Student: Which surface of the target, steroid delta-isomerase, does this 87-residue minibinder cover?

The target sequence is MSIDTTKTMTMDASKSAGMKATLLDYVAAFNAADAERVVALFADDATVEDPVGSPVIAGRERILAFYRHAASLGARLEVVAPPRGSHGNAAALSFAVYARMQGHSVRIDVTDVMTFGADGRITGMRAFWGPDDVHPQ

The starting binder is MRVEVVSRNDKSVSFAIFEDDDDEIAGFVKAVYDDEKDTYLLYIFGVNAEGIKPLGVYDLDGEDVDTEDPDFVLEAIKKIKEVLENQ

Backbone model:
């Protein structure tokens, strides 16, 4: 019994590159303050946990509200390393979030890990950052 | 409310905030010593199911609190002041 490694490797490489492209599309949509464009990348029943350890946000309506809130704060993302794909259904991206609060600038250093469905939509987003990753500027 | 020190260095202390009987994070604070004002500035954030809520920047005296959640902020300042003054 032989395994068709050509088909498996081709699907894995295409899926990995697609996940990386979606991570960069996410950043572009977020930085355009276009919450609907961000949410369009997500599956209908996706989840967001940001930061990891906070209440999980589930479903398109609540995820849209989450990103509209982020847009209202004027938050912007700066990618600090190339996106990382995988041999599976997950990919990661590291970036800095820049935001202002009451005239003060704040940077938060974040790594997102996203899972993807067969259709290429994000099924889950988990943002890794703790209070010690928050840096007033 | 319970506050826990997450990290500290020469000029800053990071805190996580929890409700008394809950292990889910309810907020966090970055306390940064401001040399010009000779005091800590507290960058206070709430966390709930709608996301991260920047609640403002305040000193340890808690004067002029103007935020959507003043009770949370005032209690956080009180708890953090106790920790910072007992170092």

Tutor: Its strands cover a largely nonpolar patch formed by the target's Met101, His104, Val106 and the stretch from Trp129 to Pro136. Its loops reach the target's Pro51 to Pro55 loop and the helix carrying Arg62. All structures and binding outcomes here are predictions from modelled complexes, not measurements. Each design is compared with the template, the best one so far.

Student: Do Tyr43Trp and Ile44Phe make a stronger or weaker candidate?

Tutor: Weaker, the prediction suggests. On the binder's fourth strand, Tyr43 rests against the target's Met101, His104, Val106 and Pro136 and hydrogen-bonds to His104, while Ile44 only grazes Met101. The variant has no reliable placement. Larger rings may crowd this patch, but either edit could be responsible.

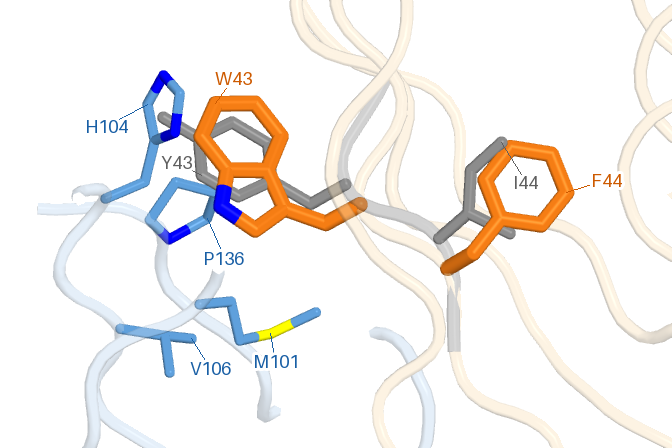
Tyr43Trp and Ile44Phe near Met101, His104, Val106 and Pro136, with old side chains gray, new ones orange and target residues blue. These views use one predicted model apiece and draw its polar contacts as dashes; some don't hold up in repeat predictions, and the text doesn't count them.

Student: Is Ile25Asn with Tyr43Lys likely to gain or lose affinity?

Tutor: Likely to lose a great deal. The binder's loop residue Ile25 originally lies against the target's Ser54. With that residue made polar and the ring at 43 replaced by a charged chain, no dependable complex emerges, perhaps because nonpolar contact is lost.

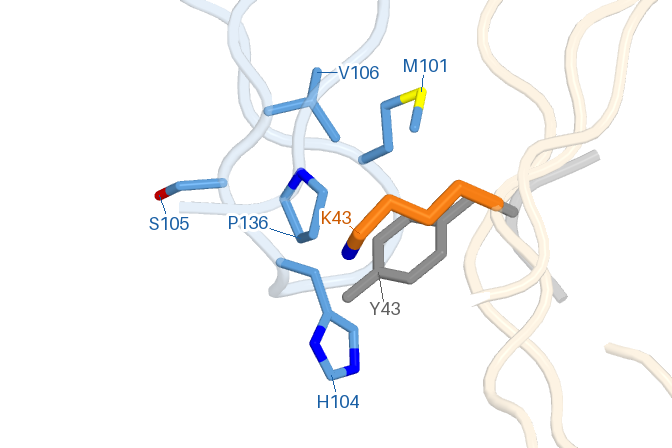
Tyr43Lys near the target's Met101, His104, Val106 and Pro136.

Student: Where do Tyr43Asp and Phe45Arg land relative to the template?

Tutor: Far below it in predicted binding, with the pose uncertain. Both fourth-strand rings originally touch the target's Met101. Charges there would have to shed water against a greasy surface, a plausible cost.

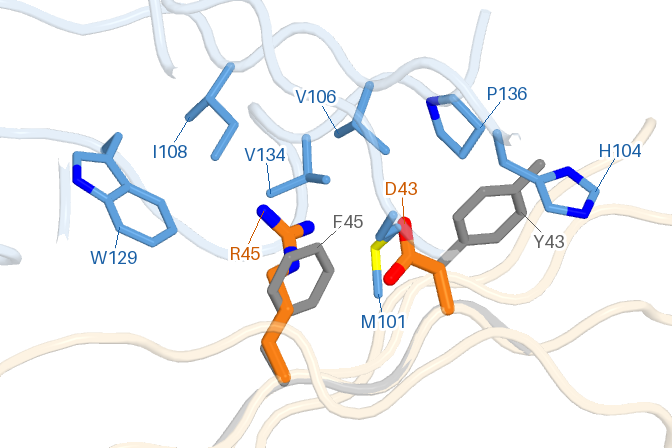
Tyr43Asp and Phe45Arg near the target's Met101, Val106 and Val134.

Student: How does binding shift, if at all, with Lys30Phe?

Tutor: It is predicted to shift sharply downward. Lys30, on the binder's third strand, hydrogen-bonds to the backbone of the target's Val134 and leans on Val134 and Pro136. Phenylalanine cannot donate that bond, which may be why the binder finds no settled position.

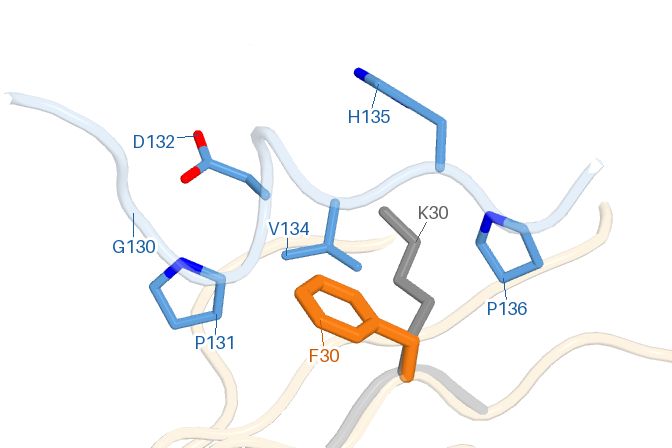
Lys30Phe near the target's Val134, His135 and Pro136.

Student: What's the likely effect of Lys30Tyr with Gly46Tyr?

Tutor: Likely a large loss in binding, with no trustworthy pose. Tyrosine's rigid ring may be unable to reproduce lysine's bond to Val134. The binder's Gly46, on the fourth strand, has no consistent target contact, but added bulk there could also interfere.

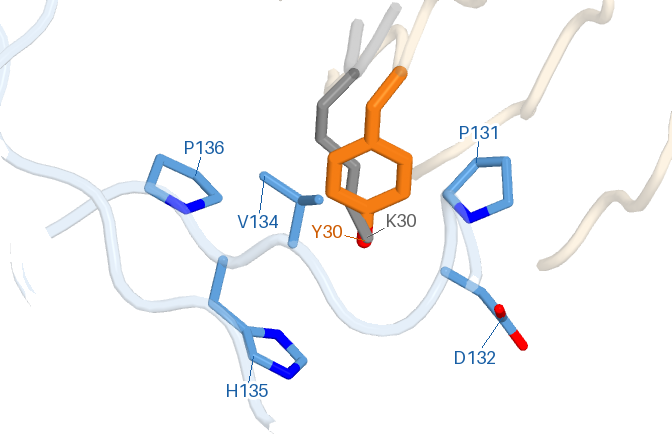
Lys30Tyr near the target's Val134, His135 and Pro136.

Student: Up, down or flat for Phe45Met?

Tutor: About flat, as modelled. Methionine keeps the ring's contact with the target's Met101, and the binder's Val47 picks up Pro51. A flexible nonpolar chain seems an adequate substitute, but the template keeps Phe45.

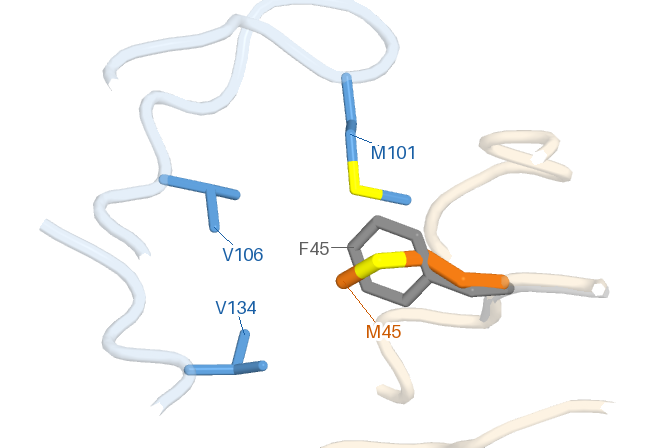
Phe45Met near the target's Met101, Val106 and Val134.

Student: Do Tyr43Phe and Ile52Val give a stronger or weaker candidate?

Tutor: Stronger, by prediction, and this becomes the template. Phe43 keeps tyrosine's packing partners without the hydrogen bond to His104, so that bond appears dispensable. On the binder's fifth strand, the smaller Val52 gives up the target's Pro51 but retains Trp129 and a backbone hydrogen bond to His69. Neither edit can take sole credit.

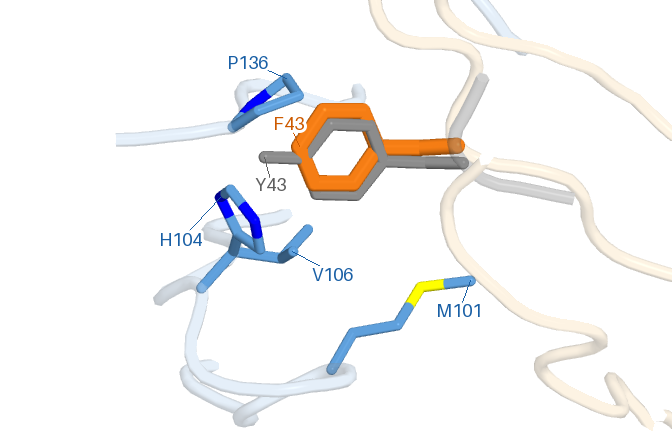
Tyr43Phe near the target's Met101, His104, Val106 and Pro136.

Student: Does Glu50Gly gain or lose affinity?

Tutor: Likely neither, so the template stays. This binder loop position only brushes the target's Phe66, and as glycine also brushes His69. The binder's Ile25 gains a backbone hydrogen bond with Gly53, without evident benefit. The glutamate seems to contribute little.

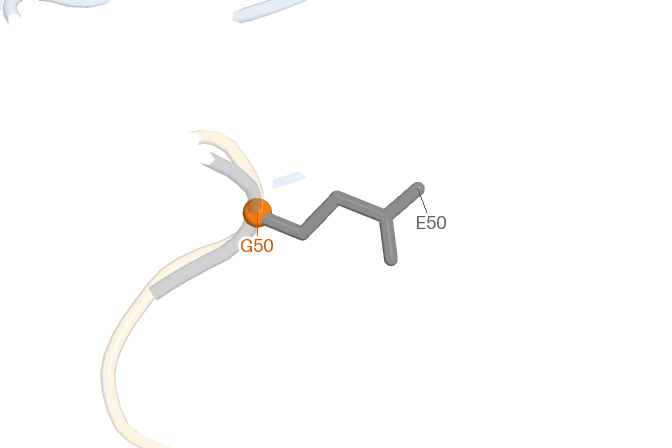
Glu50Gly, with no target residue close enough to draw.

Student: Where does Phe43Tyr with Phe45Leu land?

Tutor: Below the template, in the prediction. Tyr43 restores the hydrogen bond to His104 but loses Met101. Leu45 keeps Met101 and trades Val134 for Trp129, while the binder's Phe28 also leaves Val134. A new hydrogen bond from the binder's Tyr58 to Gln102 apparently cannot make up for the altered packing.

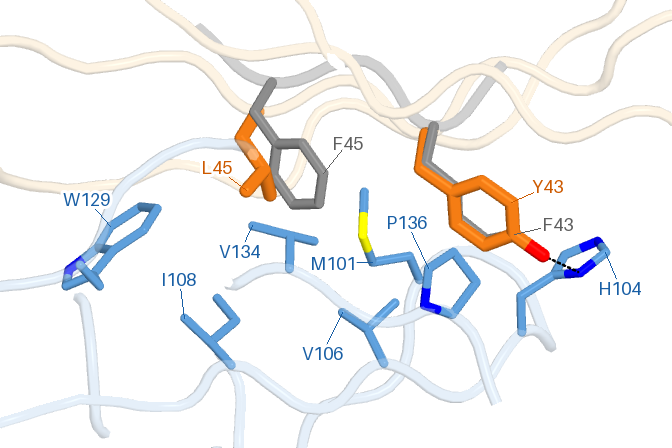
Phe43Tyr and Phe45Leu near the target's Met101, His104, Trp129 and Val134.

Student: How does binding shift with Ser14Ala and Glu24His?

Tutor: It is expected to shift upward, and both edits enter the template. On the binder's second strand, Ala14 loses serine's hydrogen bond to the target's Pro131 backbone but still sits against Pro131 and Asp132. In the loop, Glu24 hardly reaches Gly53 and Pro55, whereas His24 settles against Ser54 and Pro55. Its neighbor Ile25 gains a backbone bond with Gly53. Closer loop contact may help, though the two edits aren't separated.

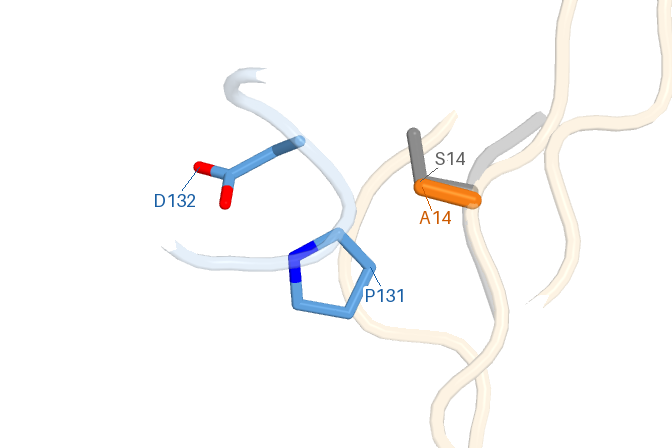
Ser14Ala near the target's Pro131 and Asp132.

Student: What's the likely effect of Val32Asp with Gly56Pro?

Tutor: Likely a large loss. On the binder's third strand, Asp32 still meets the target's Pro136, but puts a charge against its nonpolar ring. Pro56 presses on Gln102, which glycine only skims, and could distort the fifth strand. The backbone bonds to the target's Gly53 and His69 disappear too, so the cause remains ambiguous.

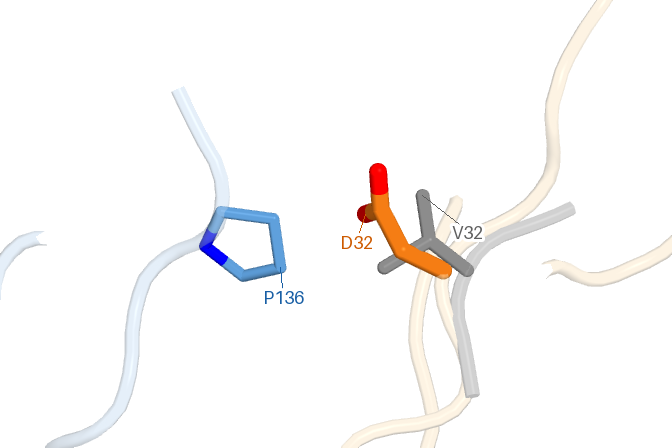
Val32Asp near the target's Pro136.

Student: Up, down or flat for Leu55Ile?

Tutor: Down, as computed. On the binder's fifth strand, leucine makes only glancing contact with the target's Met101, and isoleucine with Met101 and Gln102. The contacts don't explain the drop.

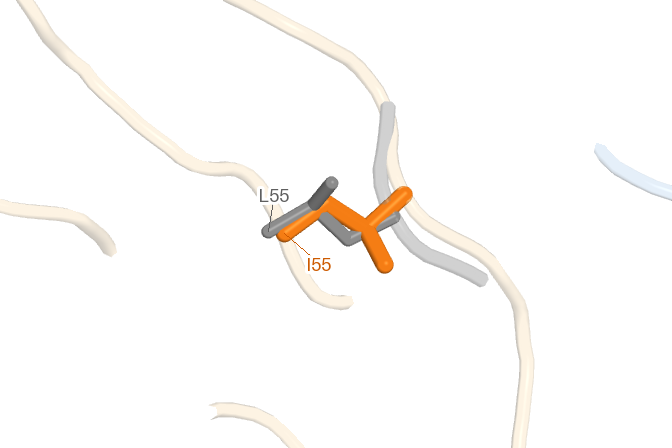
Leu55Ile, with no target residue close enough to draw.

Student: Is Phe43Asp a stronger or weaker candidate?

Tutor: Much weaker, the model suggests, and its placement is unreliable. In this template the ring covers the target's His104, Val106 and Pro136. A short, charged side chain cannot do that, and this lone edit supports the need for a nonpolar ring.

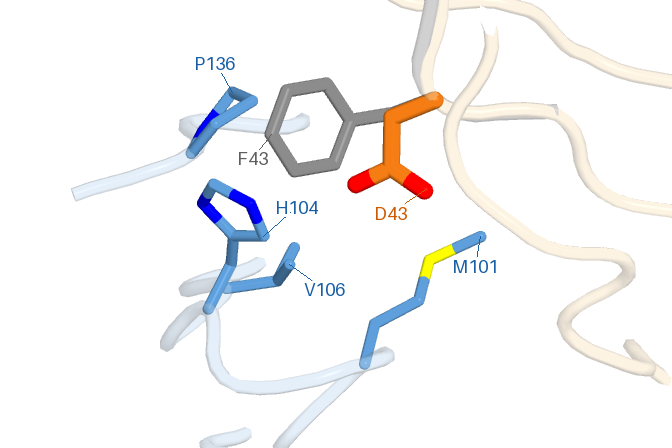
Phe43Asp near the target's Met101, His104, Val106 and Pro136.

Student: Does Phe45Leu alone gain or lose affinity?

Tutor: It is likely to lose heavily. Phenylalanine spans the target's Met101 and Val134, while leucine holds only Met101, although the binder's Val47 gains Pro51. Since methionine is tolerated in an earlier template, length or shape may matter more than aromaticity.

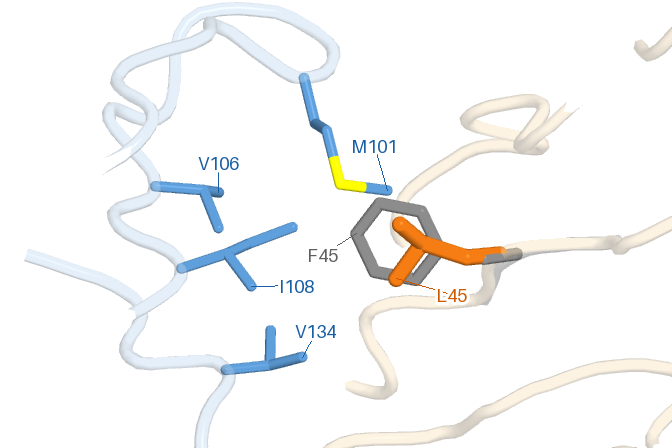
Phe45Leu near the target's Met101, Ile108 and Val134.

Student: Where do Phe45Tyr and Val57Phe land?

Tutor: Far below the template in the modelling, without a convincing pose. Val57, on the binder's fifth strand, nestles against the target's Met101, Gln102 and His104, with a backbone hydrogen bond to Gln102. A ring may not fit there, or the hydroxyl at 45 may be poorly suited to its nonpolar surroundings.

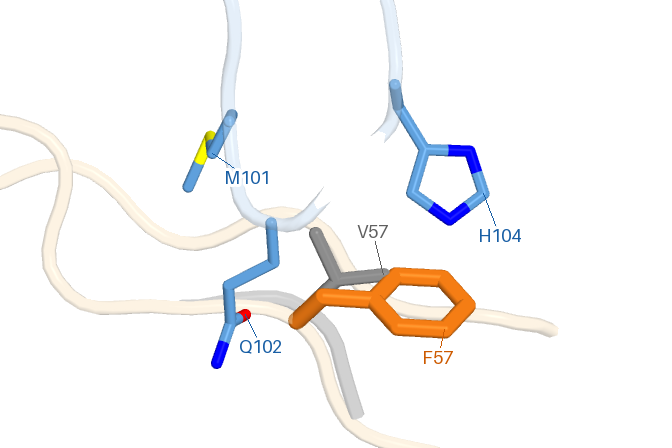
Val57Phe near the target's Met101, Gln102 and His104.

Student: How does binding shift with Ile25Gln?

Tutor: It is predicted to stay about level, and the template keeps isoleucine. Glutamine loses the backbone bond with Gly53 and the contact with Ser54, so those seem expendable. That hints that Tyr43Lys is the costlier partner in the earlier pairing with Ile25Asn.

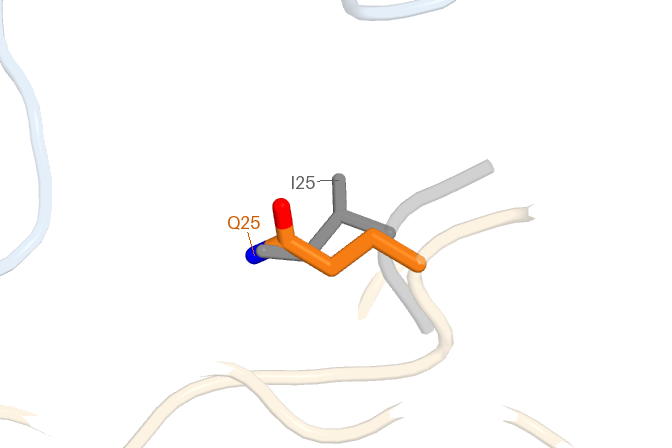
Ile25Gln, with no target residue close enough to draw.

Student: What's the likely effect of Phe28Gln with Lys30Leu?

Tutor: Likely a steep loss, with no well-defined complex. Phe28, on the binder's third strand, lies against the target's Trp129, Pro131 and Val134. Glutamine brings a polar group to that patch, while leucine removes the hydrogen bond to Val134. Either could matter.

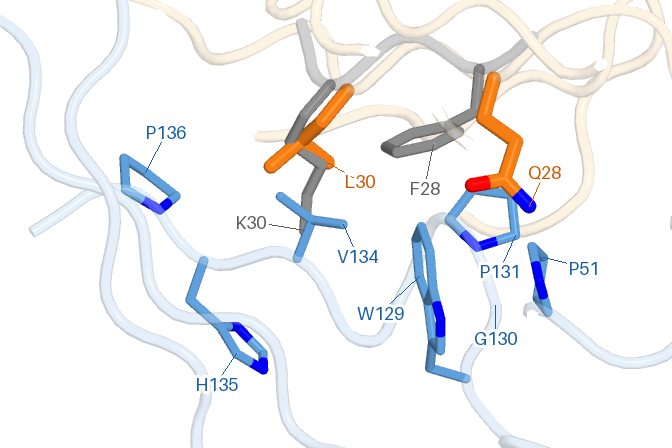
Phe28Gln and Lys30Leu near the target's Trp129, Pro131, Val134 and Pro136.

Student: Up, down or flat for Phe28Met?

Tutor: Up by a large predicted margin, making this the template. Methionine keeps the target's Trp129 and Pro131, releases Val134, and adds Pro51 and Gly130. Elsewhere in the binder, Lys30 regains packing on Val134, Phe45 reaches Ile108, and the Ala49 backbone bonds to Arg62, though Val52 loses its bond to His69. A flexible nonpolar chain may follow this surface better than a rigid ring, letting its neighbors settle.

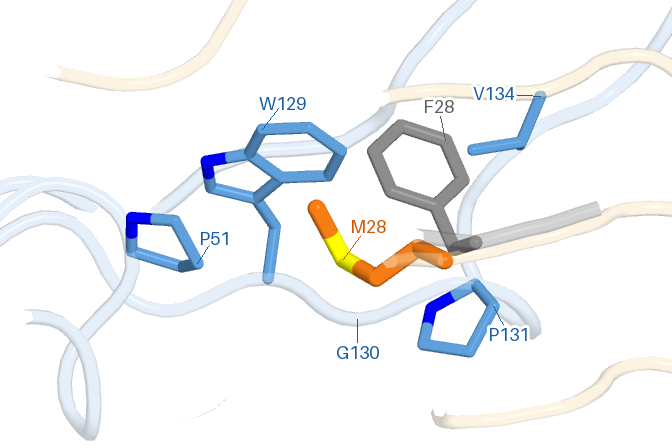
Phe28Met near the target's Pro51, Trp129, Gly130, Pro131 and Val134.

Student: Do Lys30Glu and Phe45Asn make a stronger or weaker candidate?

Tutor: Far weaker by prediction, with the binder's position unresolved. Glutamate cannot donate lysine's hydrogen bond to Val134, and asparagine is probably too small and polar to cover the target's Met101, Ile108 and Val134.

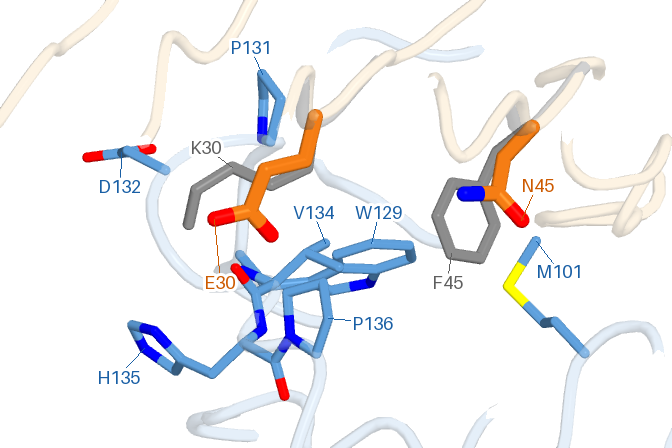
Lys30Glu and Phe45Asn near the target's Met101, Val134 and Pro136.

Student: Which design is best overall?

Tutor: The one carrying Ser14Ala, Glu24His, Phe28Met, Tyr43Phe and Ile52Val. It is predicted to bind far better than the starting binder, with a confidently modelled interface.

Its sequence is MRVEVVSRNDKSVAFAIFEDDDDHIAGMVKAVYDDEKDTYLLFIFGVNAEGVKPLGVYDLDGEDVDTEDPDFVLEAIKKIKEVLENQ

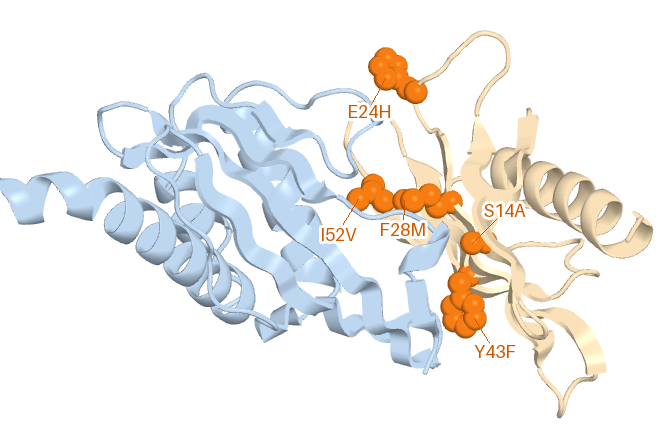
The final complex, with the target pale blue, the binder pale orange and side chains that differ from the start as orange spheres.

Student: So what does this target want from a binder?

Tutor: The predictions favor well-fitted nonpolar side chains on the binder's third and fourth strands. Position 28 does best with methionine over the target's Pro51 and Trp129 to Pro131. Position 43 suits phenylalanine against Met101, His104, Val106 and Pro136. Position 45 suits phenylalanine, or possibly methionine, beside Met101. Among them, Lys30 supplies a hydrogen bond to the target's Val134 backbone, and every design replacing it fares much worse.

Around that core, the predictions favor the binder's Ala14 with His24, and Val52 with Phe43, though only as pairs. Binder positions 25 and 50 appear more forgiving. They disfavor charge at 43, leucine at 45 and isoleucine at 55. On the weaker evidence of paired edits, they also argue against polar side chains at 28, 32 and 45, proline at 56 and a bulky ring at 57.